# Tuning a nanobody against a HicB family protein

The target is a bacterial HicB family protein: MMRYRGYEARVEPDPRAGILHGEVVGIRDVITFQAESADQIEQAFHDSVDYYLGFCRRRGEHPETPGQ

The starting nanobody, numbered sequentially along its chain: QVQLVESGGGSVQAGGSLRLSCAASGNLSSFYAMGWFRQGPGKEREGVASILIGSGSQYYTDSVKGRFTISQDNAKNTIYLQMNSLKPEDTAMYFCAGDSLSRRGSYLGEDADYWGRGTQVTVSS

Folding the sequences together gives this model.
Amino acid sequence: MMRYRGYEARVEPDPRAGILHGEVVGIRDVITFQAESADQIEQAFHDSVDYYLGFCRRRGEHPETPGQ
Amino acid sequence: QVQLVESGGGSVQAGGSLRLSCAASGNLSSFYAMGWFRQGPGKEREGVASILIGSGSQYYTDSVKGRFTISQDNAKNTIYLQMNSLKPEDTAMYFCAGDSLSRRGSYLGEDADYWGRGTQVTVSS
Repeated sequence: MMRYRGYEARVEPDPRAGILHGEVVGIRDVITFQAESADQIEQAFHDSVDYYLGFCRRRGEHPETPGQ
Repeated sequence: QVQLVESGGGSVQAGGSLRLSCAASGNLSSFYAMGWFRQGPGKEREGVASILIGSGSQYYTDSVKGRFTISQDNAKNTIYLQMNSLKPEDTAMYFCAGDSLSRRGSYLGEDADYWGRGTQVTVSS
């Protein structure tokens, strides 16, 4: 399980497609991401969380944070 | 120079559906983020949905969650906005916007690198 800025993500490989799928867990919002390698999936996770927080902030919406 | 062209707008009764398209004149892979904004009568333009082109991550404003879906088709260099369960409050001019890869770490906003001319959506009760 990856962790970043208080968020956690689960990653599942899809060997047939040659990609990794990730999903942020512990929140109602759906935040998913994909990449082709372990290095790239970690960066995709970080980008997805950073963008989520900025997207919520710009619109005056409170981002969900999982209990940690 | 990249051009963004929206299509698919129109008039529909409340509860109906529309699919908007935004065709880019270049490869979608040159974008960090793309998305949809809308401006209703007497209102400021607001973000509706965004997609990170590389990772496919999707983001929605609360008022459209569960009703609208953003997607991309890299082969056609196009993003879409599927709008279901439309309400009169969704009536607006809808704009496509995009940020180049050099904007990584930024958020799609009014200062976006590229803007389309807009397509009108009108939802009647």

Every structure and every change in binding here is a computed prediction, not a measurement.

## CDR3 and CDR2 at the target's helix and strand

Here's the takeaway for Leu108Met, in CDR3: predicted binding deteriorates sharply from the starting design. The binder's Leu108 hydrogen-bonds through its backbone to Tyr51 on the target's helix. Methionine offers the same backbone, yet the variant has no reliable pose, so the contacts leave the loss unexplained.

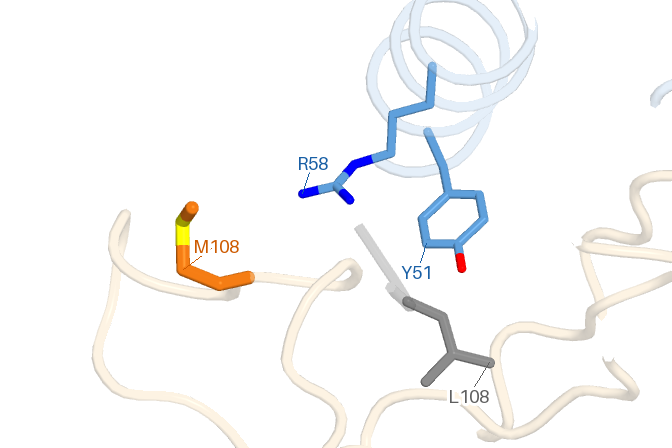
Leu108Met overlaid on the earlier pose, with the old side chain gray, the new one orange, and target Tyr51 and Arg58 blue. The close-ups each come from a single predicted structure, whose polar contacts are dashed; the description keeps to bonds found in a majority of the models.

It would seem that Ser57His, in CDR2, leaves predicted affinity far lower. The serine hydrogen-bonds to target Ser48 and the backbone of target Thr32, linking helix and strand. With histidine, the binder cannot be placed with confidence; a ring may be too bulky where a hydroxyl fits.

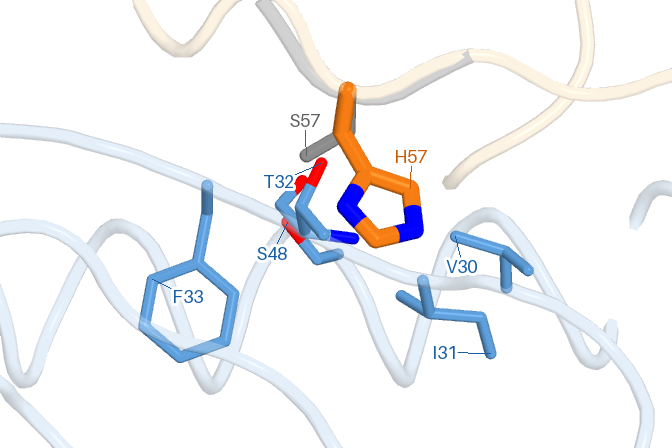
Ser57His overlaid on the earlier pose, near target Thr32, Phe33 and Ser48.

Predicted affinity after Ser106Thr and Leu108Met, both in CDR3: greatly reduced. In the starting design, Ser106 only grazes target Tyr51, while Leu108 makes its backbone bond there. No dependable pose emerges, and since Leu108Met alone does the same in this background, we learn little about threonine.

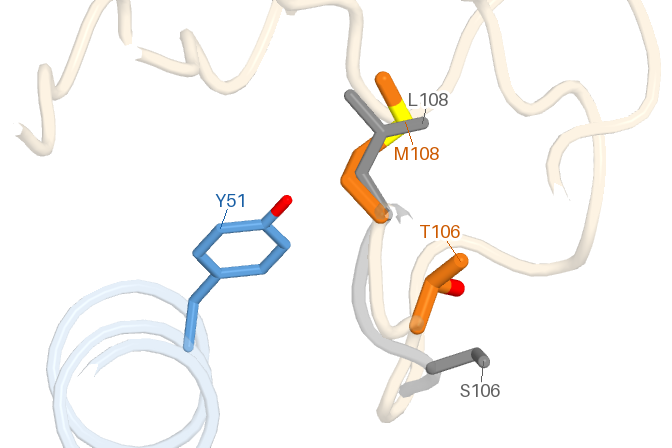
Ser106Thr and Leu108Met overlaid on the earlier pose, beside target Tyr51.

For Gln58Lys in CDR2 with Ser102Ala in CDR3, the takeaway is weaker predicted binding. Originally, Gln58 brushes target Val30 and Ser102 has no lasting contact. The variant docks differently, with Lys58 making a backbone hydrogen bond to target Gln34 and Ala102 resting against target Asp29 and Tyr52. These contacts belong to another arrangement, so they don't simply add to the old interface.

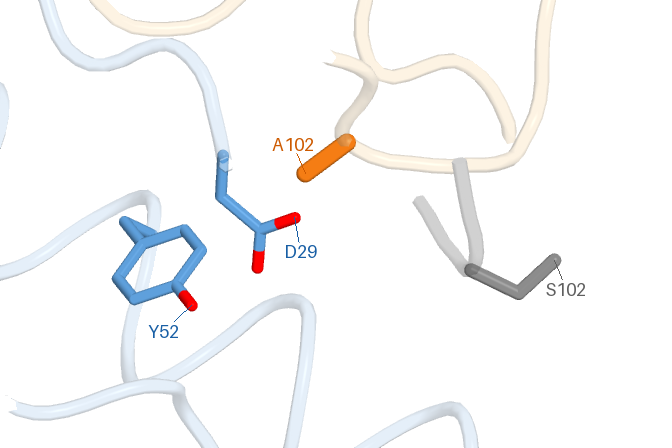
Ser102Ala near target Asp29 and Tyr52, with the old binder overlaid on the new pose.

Ser50Leu and Ser55Lys, both in CDR2, appear to leave modelled affinity much lower. The binder's Ser50 lies against target Tyr51 and hydrogen-bonds to it, while Ser55 meets target Phe33 and pairs backbone to backbone with Gln34. The variant has no convincing pose. Both replacements are larger and leucine lacks a hydroxyl, so either could be responsible.

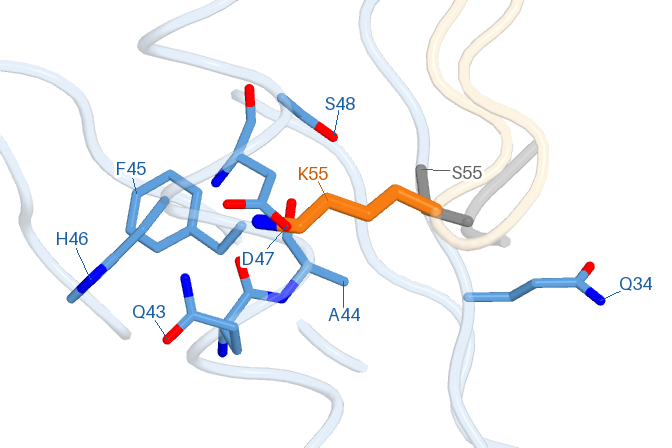
Ser55Lys overlaid on the earlier pose, near target Gln34, Ala44 and Asp47.

Expected affinity after Arg104Leu and Leu108Val in CDR3: sharply reduced. Arg104 leans on target Gln43 and forms a salt bridge with Asp47, which leucine cannot do. Valine, meanwhile, branches right beside the backbone that bonds to target Tyr51. Without a trustworthy pose, both explanations are guesses. The starting nanobody remains the best design so far.

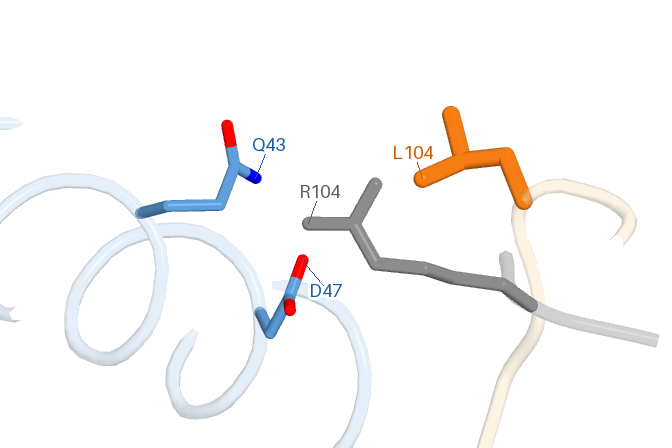
Arg104Leu overlaid on the earlier pose, beside target Gln43 and Asp47.

## CDR2 beside the target's Gln34

Here's the takeaway for Gly56Arg with Ser106Thr: predicted binding improves. Gly56 only skims target Thr32, whereas arginine lies against target Gln34, plausibly covering more of the strand. Thr106 stays at the fringe of target Tyr51. Elsewhere, binder Tyr32 gains contact with target Asp47, and binder Ser57 loses its bond to target Ser48. The credit can't be divided, and both mutations carry forward into the best design so far.

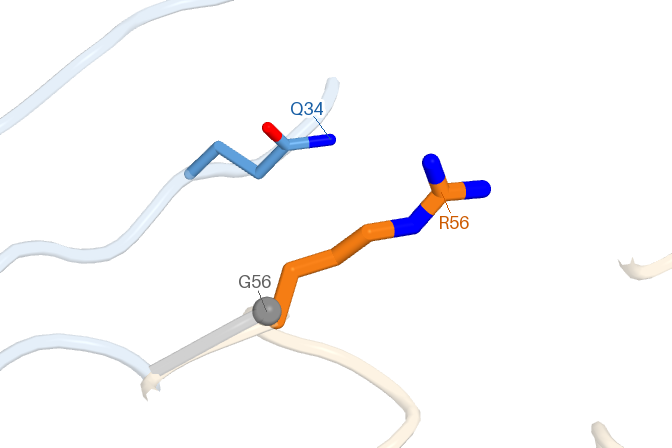
Gly56Arg beside target Gln34.

It would seem that adding Ser55Thr and Leu108Ile leaves predicted affinity far lower. Thr55 keeps a contact with target Ala44 but loses Phe33 and the backbone pairing with Gln34. Ile108 gives up the bond to target Tyr51 and merely brushes Phe55 and Arg58. The binder shifts, gaining some hydrogen bonds but losing those from its Ser50 and Tyr59 to the helix. Both new side chains branch close to the backbone, which may disturb its alignment.

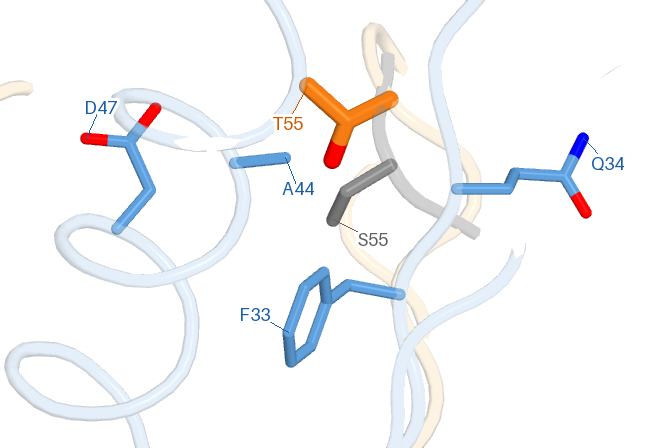
Ser55Thr with target Phe33, Gln34, Ala44 and Asp47.

Computed affinity after Gly54Gln and Arg56Thr in CDR2: reduced. Binder position 54 still just grazes target Gln34, position 56 still rests on it, and Ser57 even regains its bond to target Ser48. The contacts don't explain the drop, though losing glycine's flexibility or arginine's charge might.

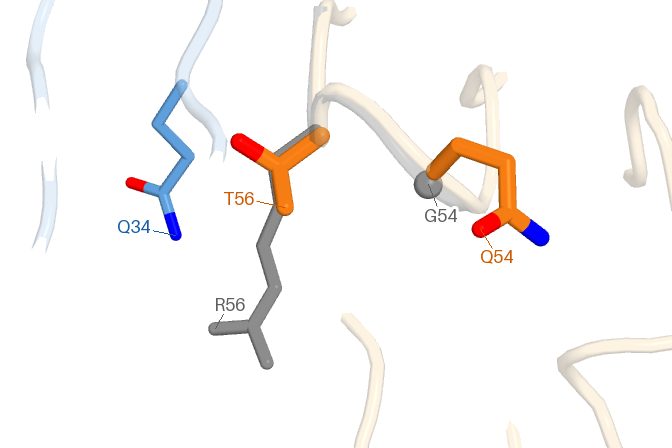
Arg56Thr and Gly54Gln beside target Gln34.

## Along the helix, around the target's Tyr51 and Asp47

The takeaway for Ser55Arg with Tyr107Trp is a steep fall in predicted binding. The binder's Ser55 sits against target Phe33 and Ala44, and its Tyr107, in CDR3, lies across target Tyr51, Gly54 and Arg58. Enlarging both leaves no credible pose, perhaps because one or both sites lack room.

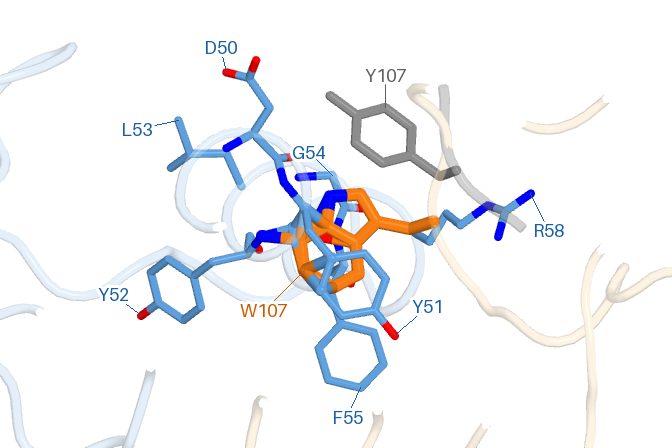
Tyr107Trp among target residues including Tyr51, Gly54 and Arg58.

Ala33Glu, in CDR1, appears to leave expected affinity much lower. The alanine sits just within reach of target Tyr51, and the glutamate variant cannot be docked reliably. A longer, charged side chain is probably hard to fit beside that ring without losing its surrounding water.

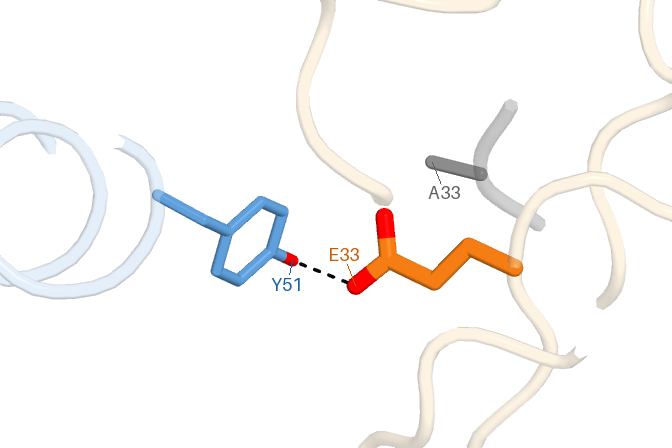
Ala33Glu beside target Tyr51.

Predicted affinity after Arg104Lys: reduced. Lysine keeps the positive charge but loses the salt bridge to target Asp47, making only glancing contact with it and Gln43. Binder Tyr32 also trades target Asp47 for Tyr51. Charge alone seems insufficient here; arginine's longer reach and flat, hydrogen-bonding tip likely suit the carboxylate better.

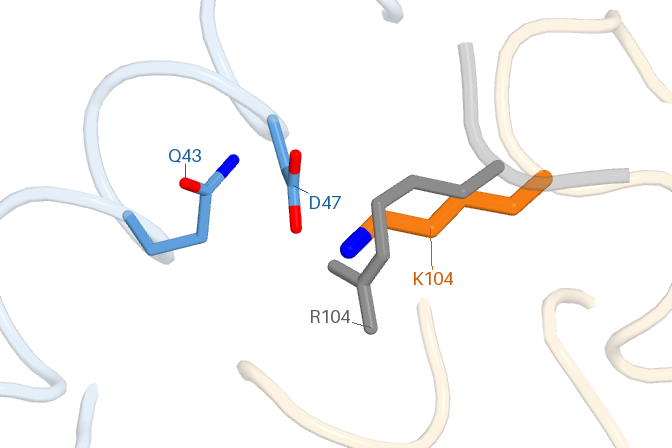
Arg104Lys with target Gln43 and Asp47.

Here's the takeaway for Gly54Lys with Tyr107Phe: modelled binding deteriorates. Lys54 only skims target Gln34 and Gln40. Phe107 stays on target Tyr51 and Gly54 but exchanges Arg58 for Asp50, while binder Tyr32 and Ser55 let go of target Asp47 and Ala44, respectively. Either the missing tyrosine hydroxyl or the replaced glycine could matter.

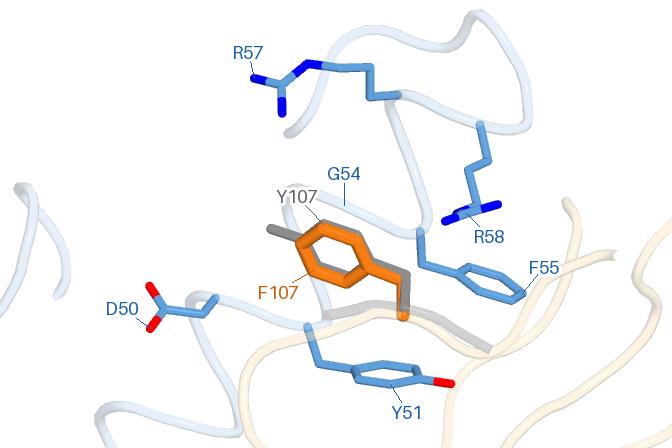
Tyr107Phe near target Asp50, Tyr51, Gly54 and Arg58.

It would seem that Arg104His and Gly109Pro, in CDR3, leave predicted affinity far lower. Histidine, shorter and usually neutral, replaces the salt bridge to target Asp47 with a hydrogen bond. Binder position 109 has no lasting contact before or after, but neighboring Leu108 loses its backbone bond to target Tyr51, possibly because proline constrains the loop.

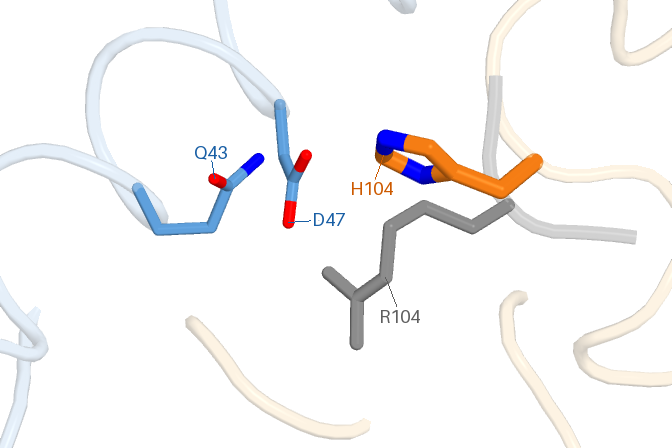
Arg104His with target Gln43 and Asp47.

Expected affinity after Tyr32His in CDR1 and Ser50Gly in CDR2: greatly reduced. Where Tyr32 rests on target Asp47, histidine hardly reaches it. Gly50 loses serine's hydrogen bond and close fit with target Tyr51, and only brushes Phe55. Shrinking both side chains probably loosens the hold on the helix.

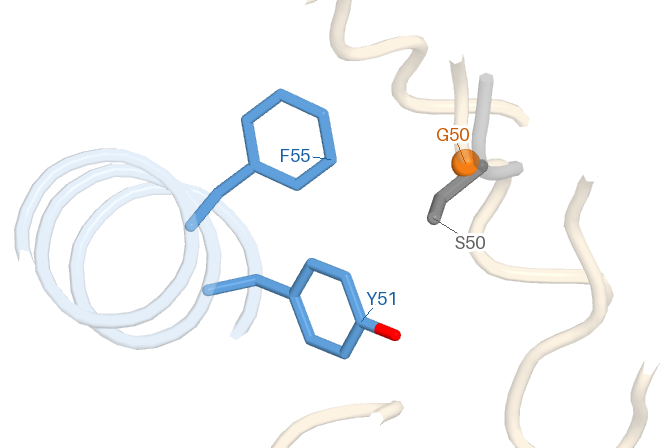
Ser50Gly with target Tyr51 and Phe55.

For Leu108Met, now alongside Arg56 and Thr106, the takeaway is improved predicted binding, and the mutation is kept. Met108 preserves the backbone bond to target Tyr51, while the binder's Tyr32, Arg104 and Tyr107 gain contacts with target Tyr51, Gln43 and Phe55, respectively. Flexible, unbranched methionine may let the loops settle closer. The same mutation fares far worse in the starting design, so any such benefit appears to depend on Arg56, alone or together with Thr106.

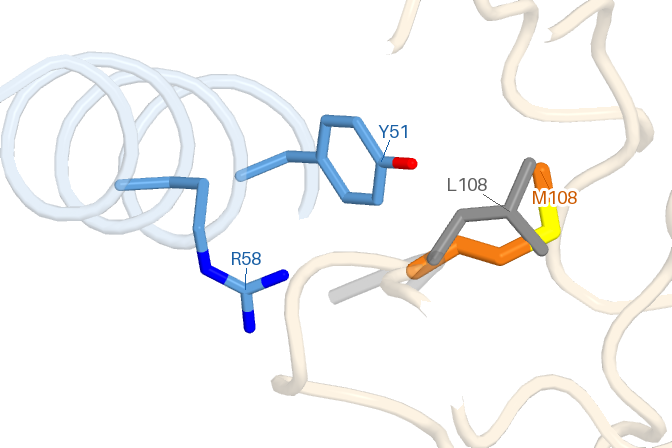
Leu108Met with target Tyr51 and Arg58.

## The whole interface

The best design overall carries Gly56Arg, Ser106Thr and Leu108Met. It is predicted to bind far better than the start, with moderate confidence in its modelled interface.

Its sequence: QVQLVESGGGSVQAGGSLRLSCAASGNLSSFYAMGWFRQGPGKEREGVASILIGSRSQYYTDSVKGRFTISQDNAKNTIYLQMNSLKPEDTAMYFCAGDSLSRRGTYMGEDADYWGRGTQVTVSS

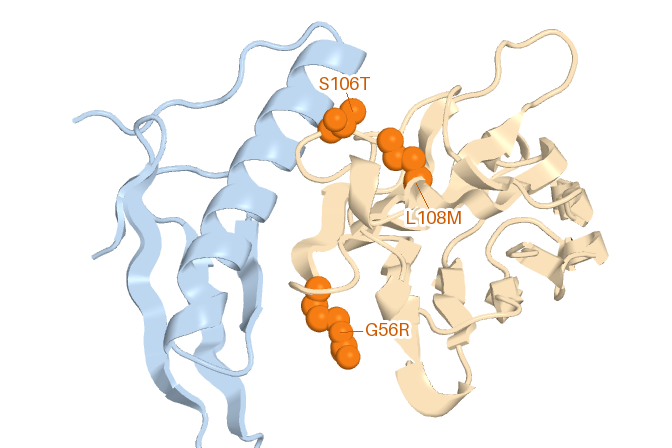
The final complex, with the target pale blue, the binder pale orange, and side chains that differ from the start as orange spheres.

The predictions favor a binder that surrounds the target's Tyr51. The binder's Tyr32, Leu52, Tyr59 and Tyr107 supply aromatic and nonpolar surface, Ala33 stays small, Ser50 offers a hydroxyl, and position 108 bonds through its backbone. Charge pairs flank this patch: binder Arg104 with target Asp47, where arginine does better than lysine, and framework Asp62 and Lys65, neither of them varied, with target Arg59 and Asp29.

Along the target's strand, the predictions favor small serines at binder positions 55 and 57, bonding to the backbone of target Gln34 and Thr32. They also favor the binder's Arg56 and Thr106 as a pair, with Met108 helping only in that background.

What they disfavor is histidine at binder position 57, glutamate at 33, and replacing Arg104. Variants that enlarge the binder's Ser55 or replace its Tyr32, Ser50, Gly54, Tyr107 or Gly109 also fare worse, though those warnings are less certain because each comes from paired mutations.